Reshaping a nanobody against a NUDIX hydrolase

A lysine reaches out from a beta strand of the NUDIX hydrolase from Brevibacillus, offering a positive charge between an acidic loop and an exposed tryptophan. This enzyme is the target, and the binder is a nanobody, numbered sequentially along its chain. All structures and effects on binding described here come from computation, not from experiment.

Target sequence: MELLHVNVAYVLLYDPDADKVLMVQNEEHWSLPGGKREAGELLCDAAKREAMEETGLSVQVGQIVHVSEKVIGREFATFVTFMGEIVGGELGTTDSEIQASGKALPKQKS

Starting nanobody: QVQLVESGGGLVQVGGSLRLSCVVSGSNFKYGYAGWYRQAPGKRREMVADISNSGITDYAGSVKGRFTISRDNAKKTSYLQMNNVKPEDTGVYYCRLLSSKSYWGQGTQVTVSS

Here is the predicted structure of the unmutated complex.
Amino acid sequence: MELLHVNVAYVLLYDPDADKVLMVQNEEHWSLPGGKREAGELLCDAAKREAMEETGLSVQVGQIVHVSEKVIGREFATFVTFMGEIVGGELGTTDSEIQASGKALPKQKS
Amino acid sequence: QVQLVESGGGLVQVGGSLRLSCVVSGSNFKYGYAGWYRQAPGKRREMVADISNSGITDYAGSVKGRFTISRDNAKKTSYLQMNNVKPEDTGVYYCRLLSSKSYWGQGTQVTVSS
Repeated sequence: MELLHVNVAYVLLYDPDADKVLMVQNEEHWSLPGGKREAGELLCDAAKREAMEETGLSVQVGQIVHVSEKVIGREFATFVTFMGEIVGGELGTTDSEIQASGKALPKQKS
Repeated sequence: QVQLVESGGGLVQVGGSLRLSCVVSGSNFKYGYAGWYRQAPGKRREMVADISNSGITDYAGSVKGRFTISRDNAKKTSYLQMNNVKPEDTGVYYCRLLSSKSYWGQGTQVTVSS
């Protein structure tokens, strides 16, 4: 089986005041801000670009906090999640269907 | 430059109702994530309700079914309708707008008396 290798970057943006993470809604599904990296792009830069496109926010990315793999159809996907920090921008400036919403997540072990 | 001004606080009897309002200026309110928080003496500020830019709401368990958050993007205003209030609802209520950072109002006192 010949698979296409794809890399997906996500950014985790935690709101300590609400004890929630920022999520975006694509159709019926909620996910962290993120998407496939483009040719010639570092994963951290893909995470920043996707956050701006989906939320209107400028972010800085820090440490990787999760990596997983999955075969989806003809794709071998690697998912990398970065811890992030909002440094600018304005929520909701790029797409009216994307929402800054989410649910509280369990505390991560330090 | 961003200003949030709460109003509608005051004294209310147990089982009564009160409506808080928060008028926002200096921001693009309709894209922001609006919320209401409260702080009782000796306690940490806690989330009471929030509402996304698309109108999705969430509530603290202690107020679910009694409080309703809403927003009017044309008036750049969020509302907290408090029904069937209880003594434990007493505290300073703060409105919040989350955009590039958190913006907070000055707080309005709600006191529930028997």

In the starting model, the nanobody's Asp50 and Asp58 form salt bridges with that lysine, target Lys20, while its Arg96 pairs with target Asp15 and Asp17. Its first binding loop, CDR1, lies along the target loop from Glu90 to Gly92. Each step alters the baseline, meaning the best design so far.

The first step is Y33I in CDR1, where the tyrosine packs against target Ala100 and Ser101. The resulting complex is predicted to be tighter than the starting one. Isoleucine keeps the contact with Ser101 and trades Ala100 for target Leu91, probably because a compact, branched hydrocarbon fits well against leucine. Y33I enters the baseline.

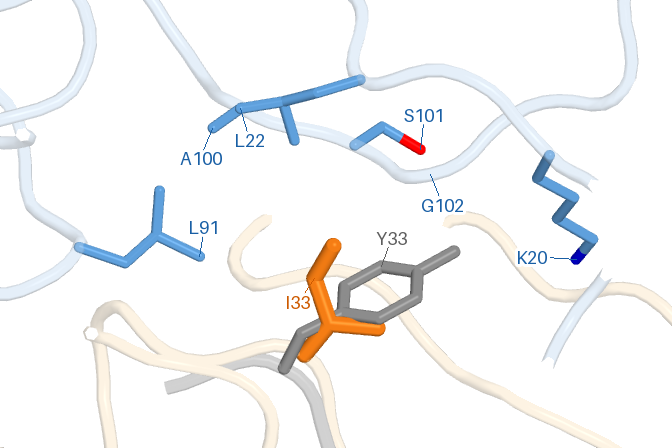
Y33I near target Leu91, Ala100 and Ser101, with the old side chain gray, the new one orange and target residues blue. The close-ups each come from a single predicted structure, whose polar contacts are dashed; the text counts only contacts that most of the models share.

Next comes S52A/I56T in CDR2. Ser52 rests against target Ser101, and Ile56 against target Trp30. There is reason to expect binding that is neither stronger nor weaker, so the baseline stays. Alanine preserves the Ser101 contact, while threonine has no lasting partner. The packing on Trp30 may contribute little, unless the two changes offset each other.

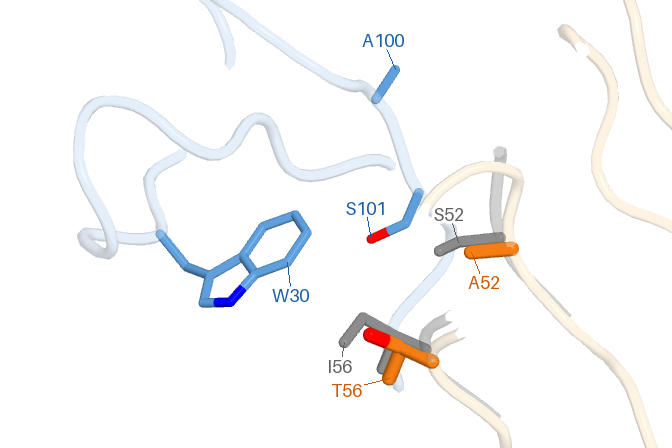
S52A/I56T with target Trp30, Ala100 and Ser101.

In D50E/L98M, the changes fall on Asp50, which pairs with target Lys20, and on Leu98 of CDR3, which only grazes target Asp15 and Leu91. From what the model says, the pair greatly diminishes binding. No reliable bound arrangement emerges. Glutamate keeps the charge but is a carbon longer, which might misalign the salt bridge, although the methionine could also be responsible.

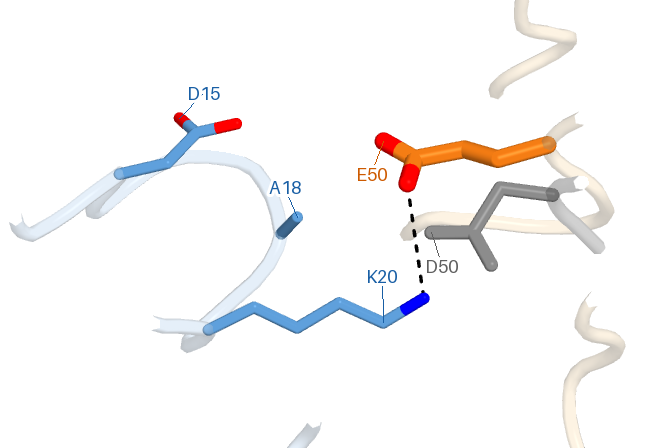
D50E with target Asp15, Ala18 and Lys20.

D58F/S100R replaces another partner of target Lys20, along with a CDR3 serine that hydrogen-bonds to the backbone of target Gly89. This variant is predicted to be a much weaker binder than the baseline, and its placement on the target is uncertain. Phenylalanine cannot form a salt bridge, and arginine may be too long to sit close to the backbone. Either could explain the loss.

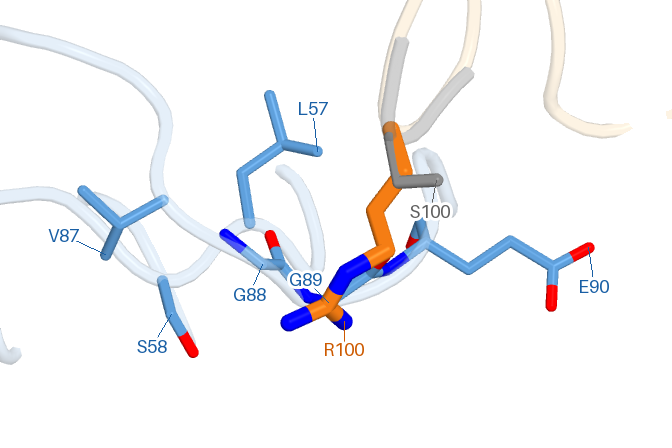
S100R laid onto the earlier design's pose, near target Gly88, Gly89 and Glu90.

Y31N/I33Q alters two CDR1 residues: Tyr31 lies against target Gly92, and Ile33 against target Leu91 and Ser101. The modelled complex is looser than with the baseline. Asn31 merely brushes target Glu90, Leu91 and Gly92, and Gln33 does little more at Leu91 and Lys103. The amides appear to give up packing without gaining hydrogen bonds in return.

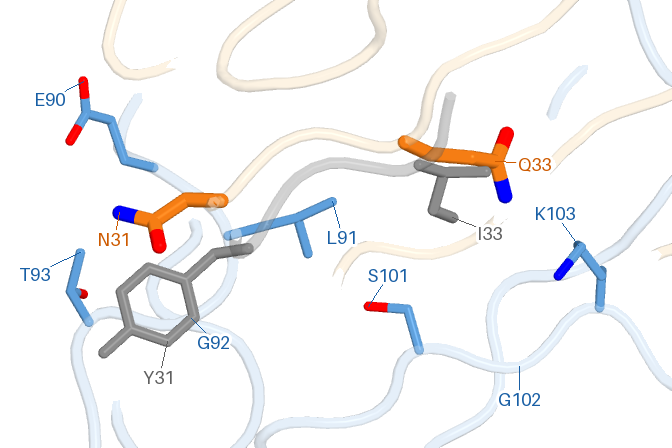
Y31N/I33Q beside target Glu90 to Thr93 and Ser101 to Lys103.

D58T changes only the aspartate that packs against target Lys20 and pairs with its charge. The expectation is weaker binding. Threonine still hydrogen-bonds to the lysine, but the salt bridge is gone. Since nothing else is altered, the result suggests that a neutral hydroxyl is an incomplete substitute for the negative charge.

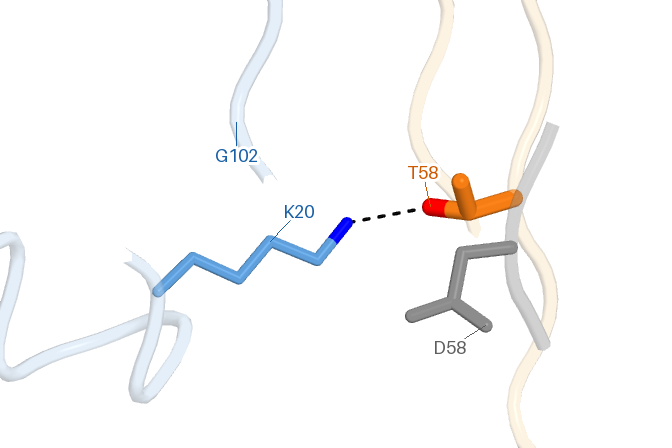
D58T with target Lys20 and Gly102.

I33E/S100Y replaces the isoleucine lying on target Leu91 and Ser101 and the serine bonded to the backbone of target Gly89. According to the model, binding likely falls sharply, and no dependable complex is found. A charge against leucine and a large ring against the loop backbone are both plausible causes that this step cannot separate.

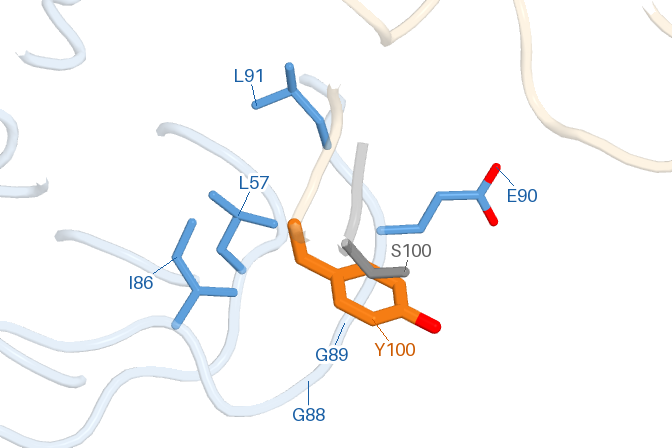
S100Y laid onto the earlier design's pose, near target Ile86 and Gly88 to Leu91.

D50M/N53M puts methionine at two CDR2 positions. Asp50 pairs with target Lys20, whereas Asn53 lies at the fringe of target Gln99 and Ala100. The variant is computed to be a far weaker binder, with no settled position on the target. Leaving the lysine without one of its countercharges is a likely cause, though Met53 may contribute.

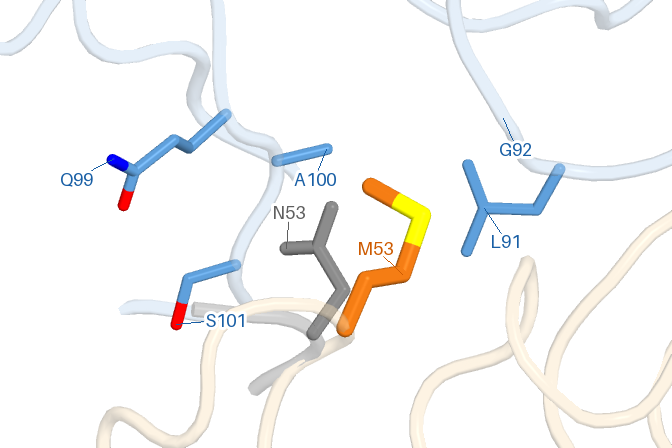
N53M near target Gln99, Ala100 and Ser101.

In G32K/R96H, the CDR1 glycine makes only glancing contact with target Leu91, and the CDR3 arginine bridges target Asp15 and Asp17. The complex is predicted to be much looser, and its geometry cannot be trusted. Histidine is shorter than arginine and mostly uncharged, so it probably serves the aspartates poorly. Lysine may also crowd a position that previously has no side chain.

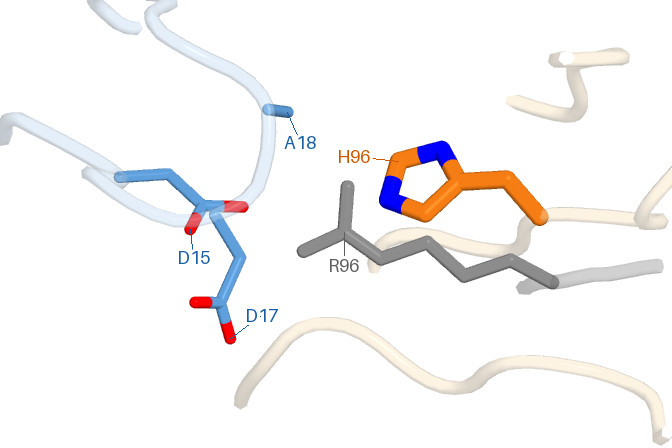
R96H with target Asp15, Asp17 and Ala18.

N53Y/S100T changes the asparagine near target Gln99 and Ala100 and the serine that bonds to the backbone of target Gly89. There is reason to expect much weaker binding, and the model finds no convincing fit. Threonine retains a hydroxyl, so either its extra methyl group or the bulk of Tyr53 may be the obstacle.

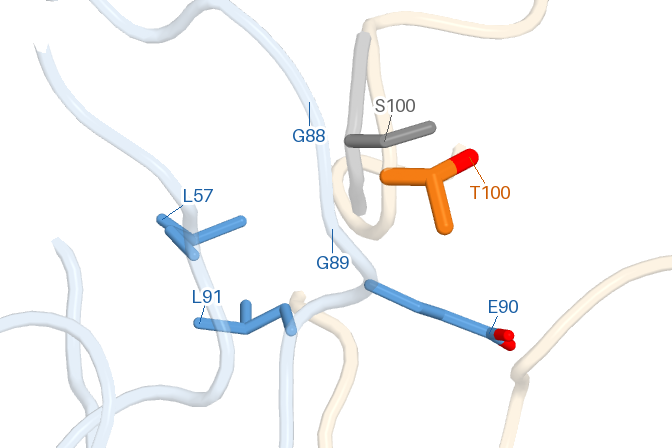
S100T laid onto the earlier design's pose, near target Gly88, Gly89 and Glu90.

R96P acts alone on the arginine that pairs with target Asp15 and Asp17. The model indicates a severe loss of binding and gives no reliable complex. As with histidine, the long, positively charged side chain is missing, which supports a central role for these salt bridges. Proline may additionally distort the backbone at the base of CDR3.

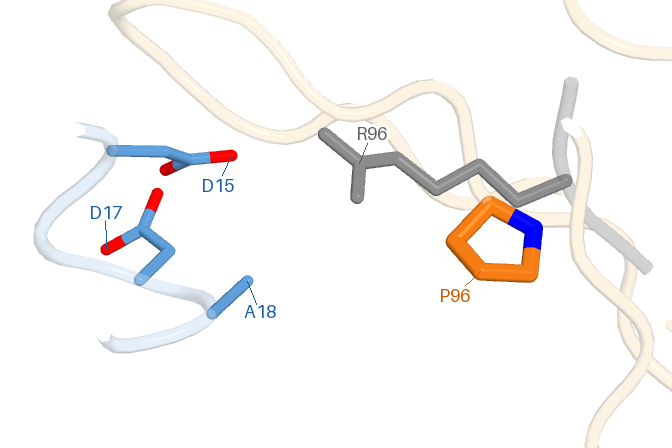
R96P with target Asp15, Asp17 and Ala18.

N28S/Y31T returns to CDR1, where Asn28 has a backbone hydrogen bond with target Glu90 and Tyr31 packs against target Gly92. This variant is predicted to be a stronger binder than the baseline. Ser28 hydrogen-bonds to Glu90. Thr31 bonds to Glu90 and the backbone of target Leu91, while packing against Gly92 and Thr93. Elsewhere, Ile56 gains contact with target Gln99, and Ser100 with target Gly88. Short hydroxyl side chains seem well suited to this exposed loop, though the credit belongs to the pair. Both changes join the baseline.

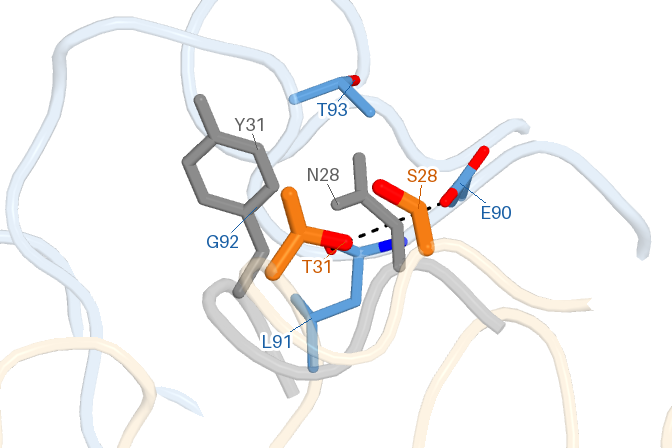
N28S/Y31T beside target Glu90, Leu91, Gly92 and Thr93.

N53I/S102H alters two peripheral residues: Asn53 now skims target Gly92, and the nanobody's Ser102, in CDR3, skims target Asp17. The complex is expected to be far looser than with the baseline, and no clear binding arrangement remains. Such faint original contacts do not explain the size of the loss, although added bulk is a possibility.

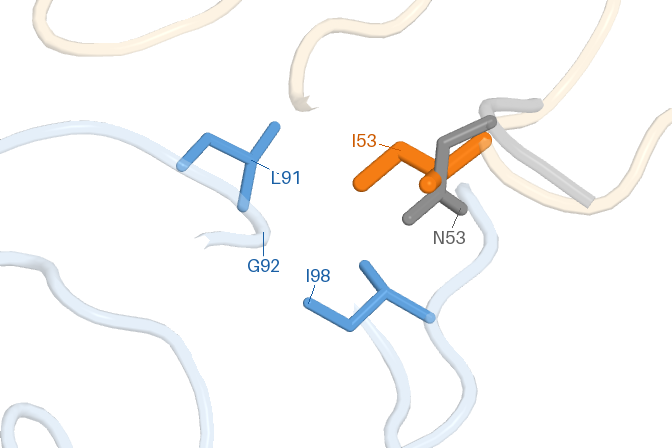
N53I laid onto the earlier design's pose, near target Leu91, Gly92 and Ile98.

T31Y/I33Y restores the original tyrosines, replacing the threonine bonded to target Glu90 and Leu91 and the isoleucine packed on Leu91. The prediction is for much weaker binding. Tyr31 still lies on target Gly92 and Thr93 but makes neither hydrogen bond. Tyr33 bonds to target Ser101 and the backbone of Ala100 and Gly102, and Arg96 gains packing on target Asp17. Meanwhile, the nanobody's Ser99 loses its bond to the Leu91 backbone. The new contacts apparently cannot make up for a poorer grip around Leu91.

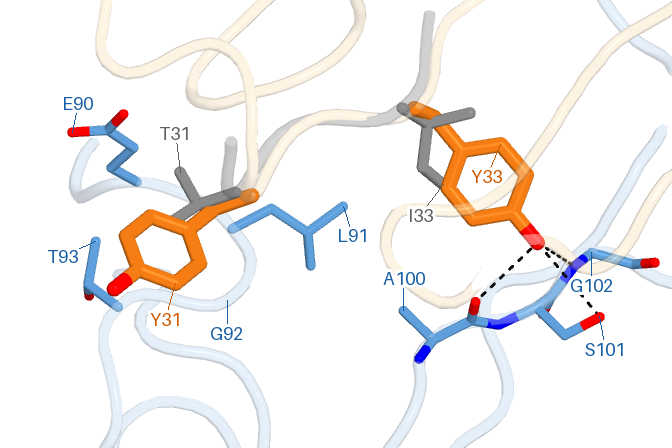
T31Y/I33Y with target Glu90 to Thr93 and Ala100 to Gly102.

S52N/S99N replaces a CDR2 serine that now lacks a steady partner and a CDR3 serine that hydrogen-bonds to the backbone of target Leu91. From what the model says, the pair likely enhances binding. Asn52 forms a hydrogen bond to the backbone of target Ala100. Asn99 keeps the Leu91 bond and adds packing against target Glu90 and Leu91. The slightly longer reach of asparagine may help at either position, and both changes pass into the baseline.

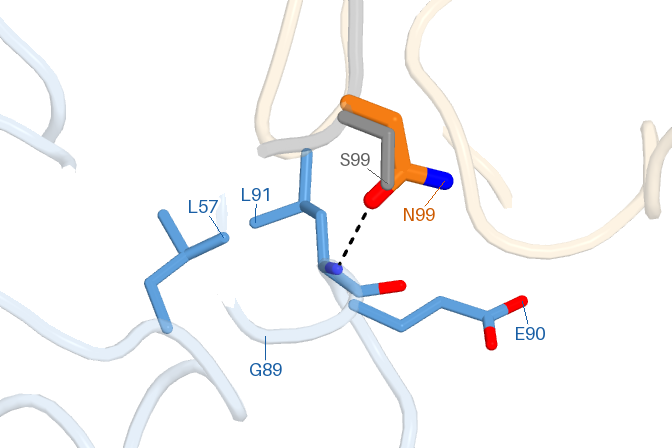
S99N with target Leu57, Gly89, Glu90 and Leu91.

D50W exchanges the aspartate paired with target Lys20 for a tryptophan. The variant is predicted to be a much weaker binder, and the model cannot place it with confidence. The indole ring brings bulk and no charge. Taken with the glutamate and methionine variants, this suggests that the position needs both acidity and a short side chain.

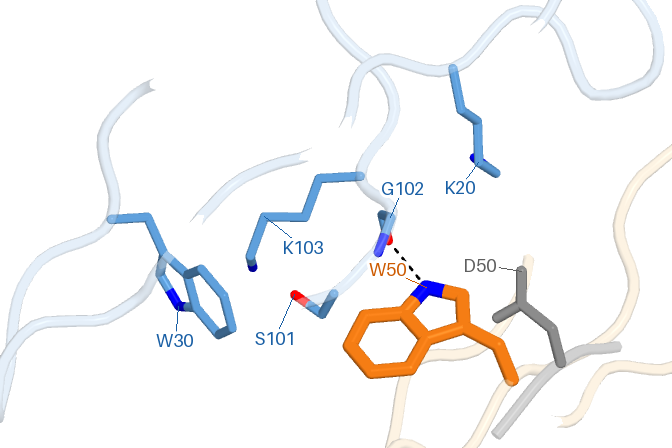
D50W near target Lys20, Trp30 and Ser101 to Lys103.

I33K substitutes lysine for the isoleucine resting on target Leu91. The computed complex is far looser than with the baseline and has no well-defined geometry. A positive charge probably fits badly against leucine and near target Lys20. This agrees with the glutamine and glutamate variants in pointing to a nonpolar preference.

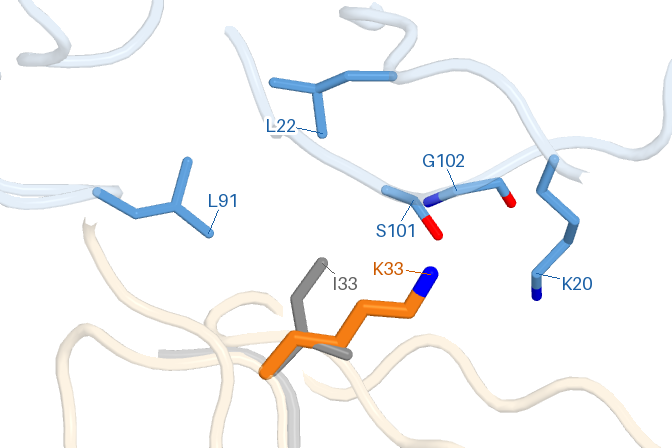
I33K laid onto the earlier design's pose, near target Lys20, Leu22 and Leu91.

N53S shortens the asparagine that just reaches target Gly92. Binding is expected to be about the same, and the change is not kept. Serine makes no persistent contact, while the framework residue Arg45 gains a salt bridge with target Asp17 to no evident benefit. The asparagine's contact seems dispensable.

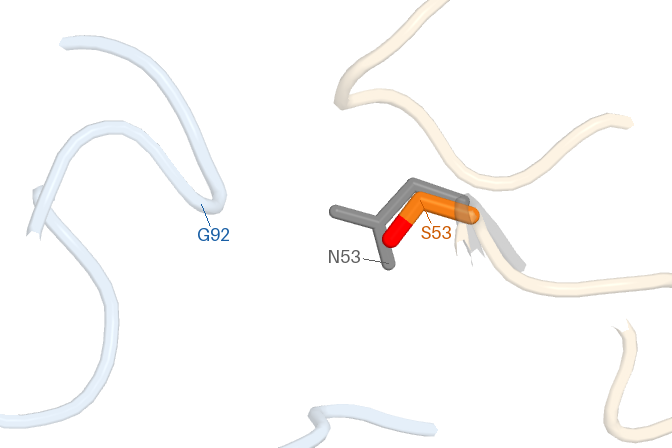
N53S with target Gly92.

The best design overall therefore carries N28S/Y31T/Y33I/S52N/S99N. It is predicted to bind far more strongly than the starting nanobody, with a confidently modelled interface.

Final nanobody: QVQLVESGGGLVQVGGSLRLSCVVSGSSFKTGIAGWYRQAPGKRREMVADINNSGITDYAGSVKGRFTISRDNAKKTSYLQMNNVKPEDTGVYYCRLLNSKSYWGQGTQVTVSS

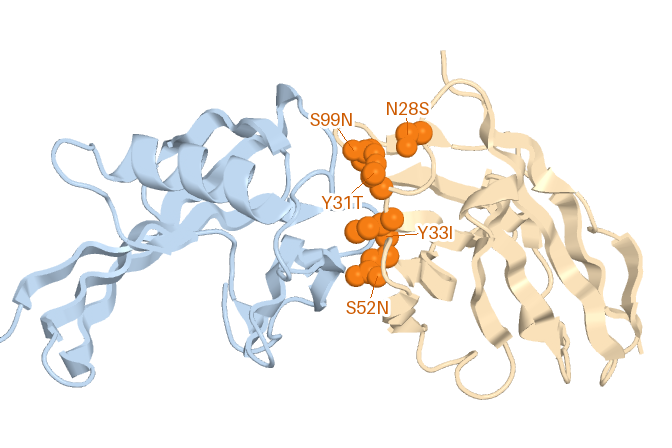
The final complex, with the target pale blue, the nanobody pale orange and the side chains that differ from the start as orange spheres.

For this target, the predictions favor matched charges: aspartates at nanobody positions 50 and 58 for target Lys20, and arginine at 96 for target Asp15 and Asp17. The framework residues Tyr37 and Trp104 also pack on Asp17, although neither is varied here.

Along the target loop from Gly88 to Leu91, they favor small side chains that can meet the exposed backbone, namely Thr31, Asn99 and Ser100, with the compact, nonpolar Ile33 against Leu91. Asn52 adds a bond to the backbone of target Ala100. The support for Thr31, Asn52 and Asn99 comes from paired changes, as does that for Ser28, which has no steady contact in the final model.

The predictions argue against removing the charges at 50, 58 or 96, and against a charged, polar or aromatic residue at 33. Larger or more hydrophobic residues at 53 and any departure from serine at 100 also look risky, though each is tested only alongside another change. Serine at 53 and the loss of packing between position 56 and target Trp30 appear to be tolerated.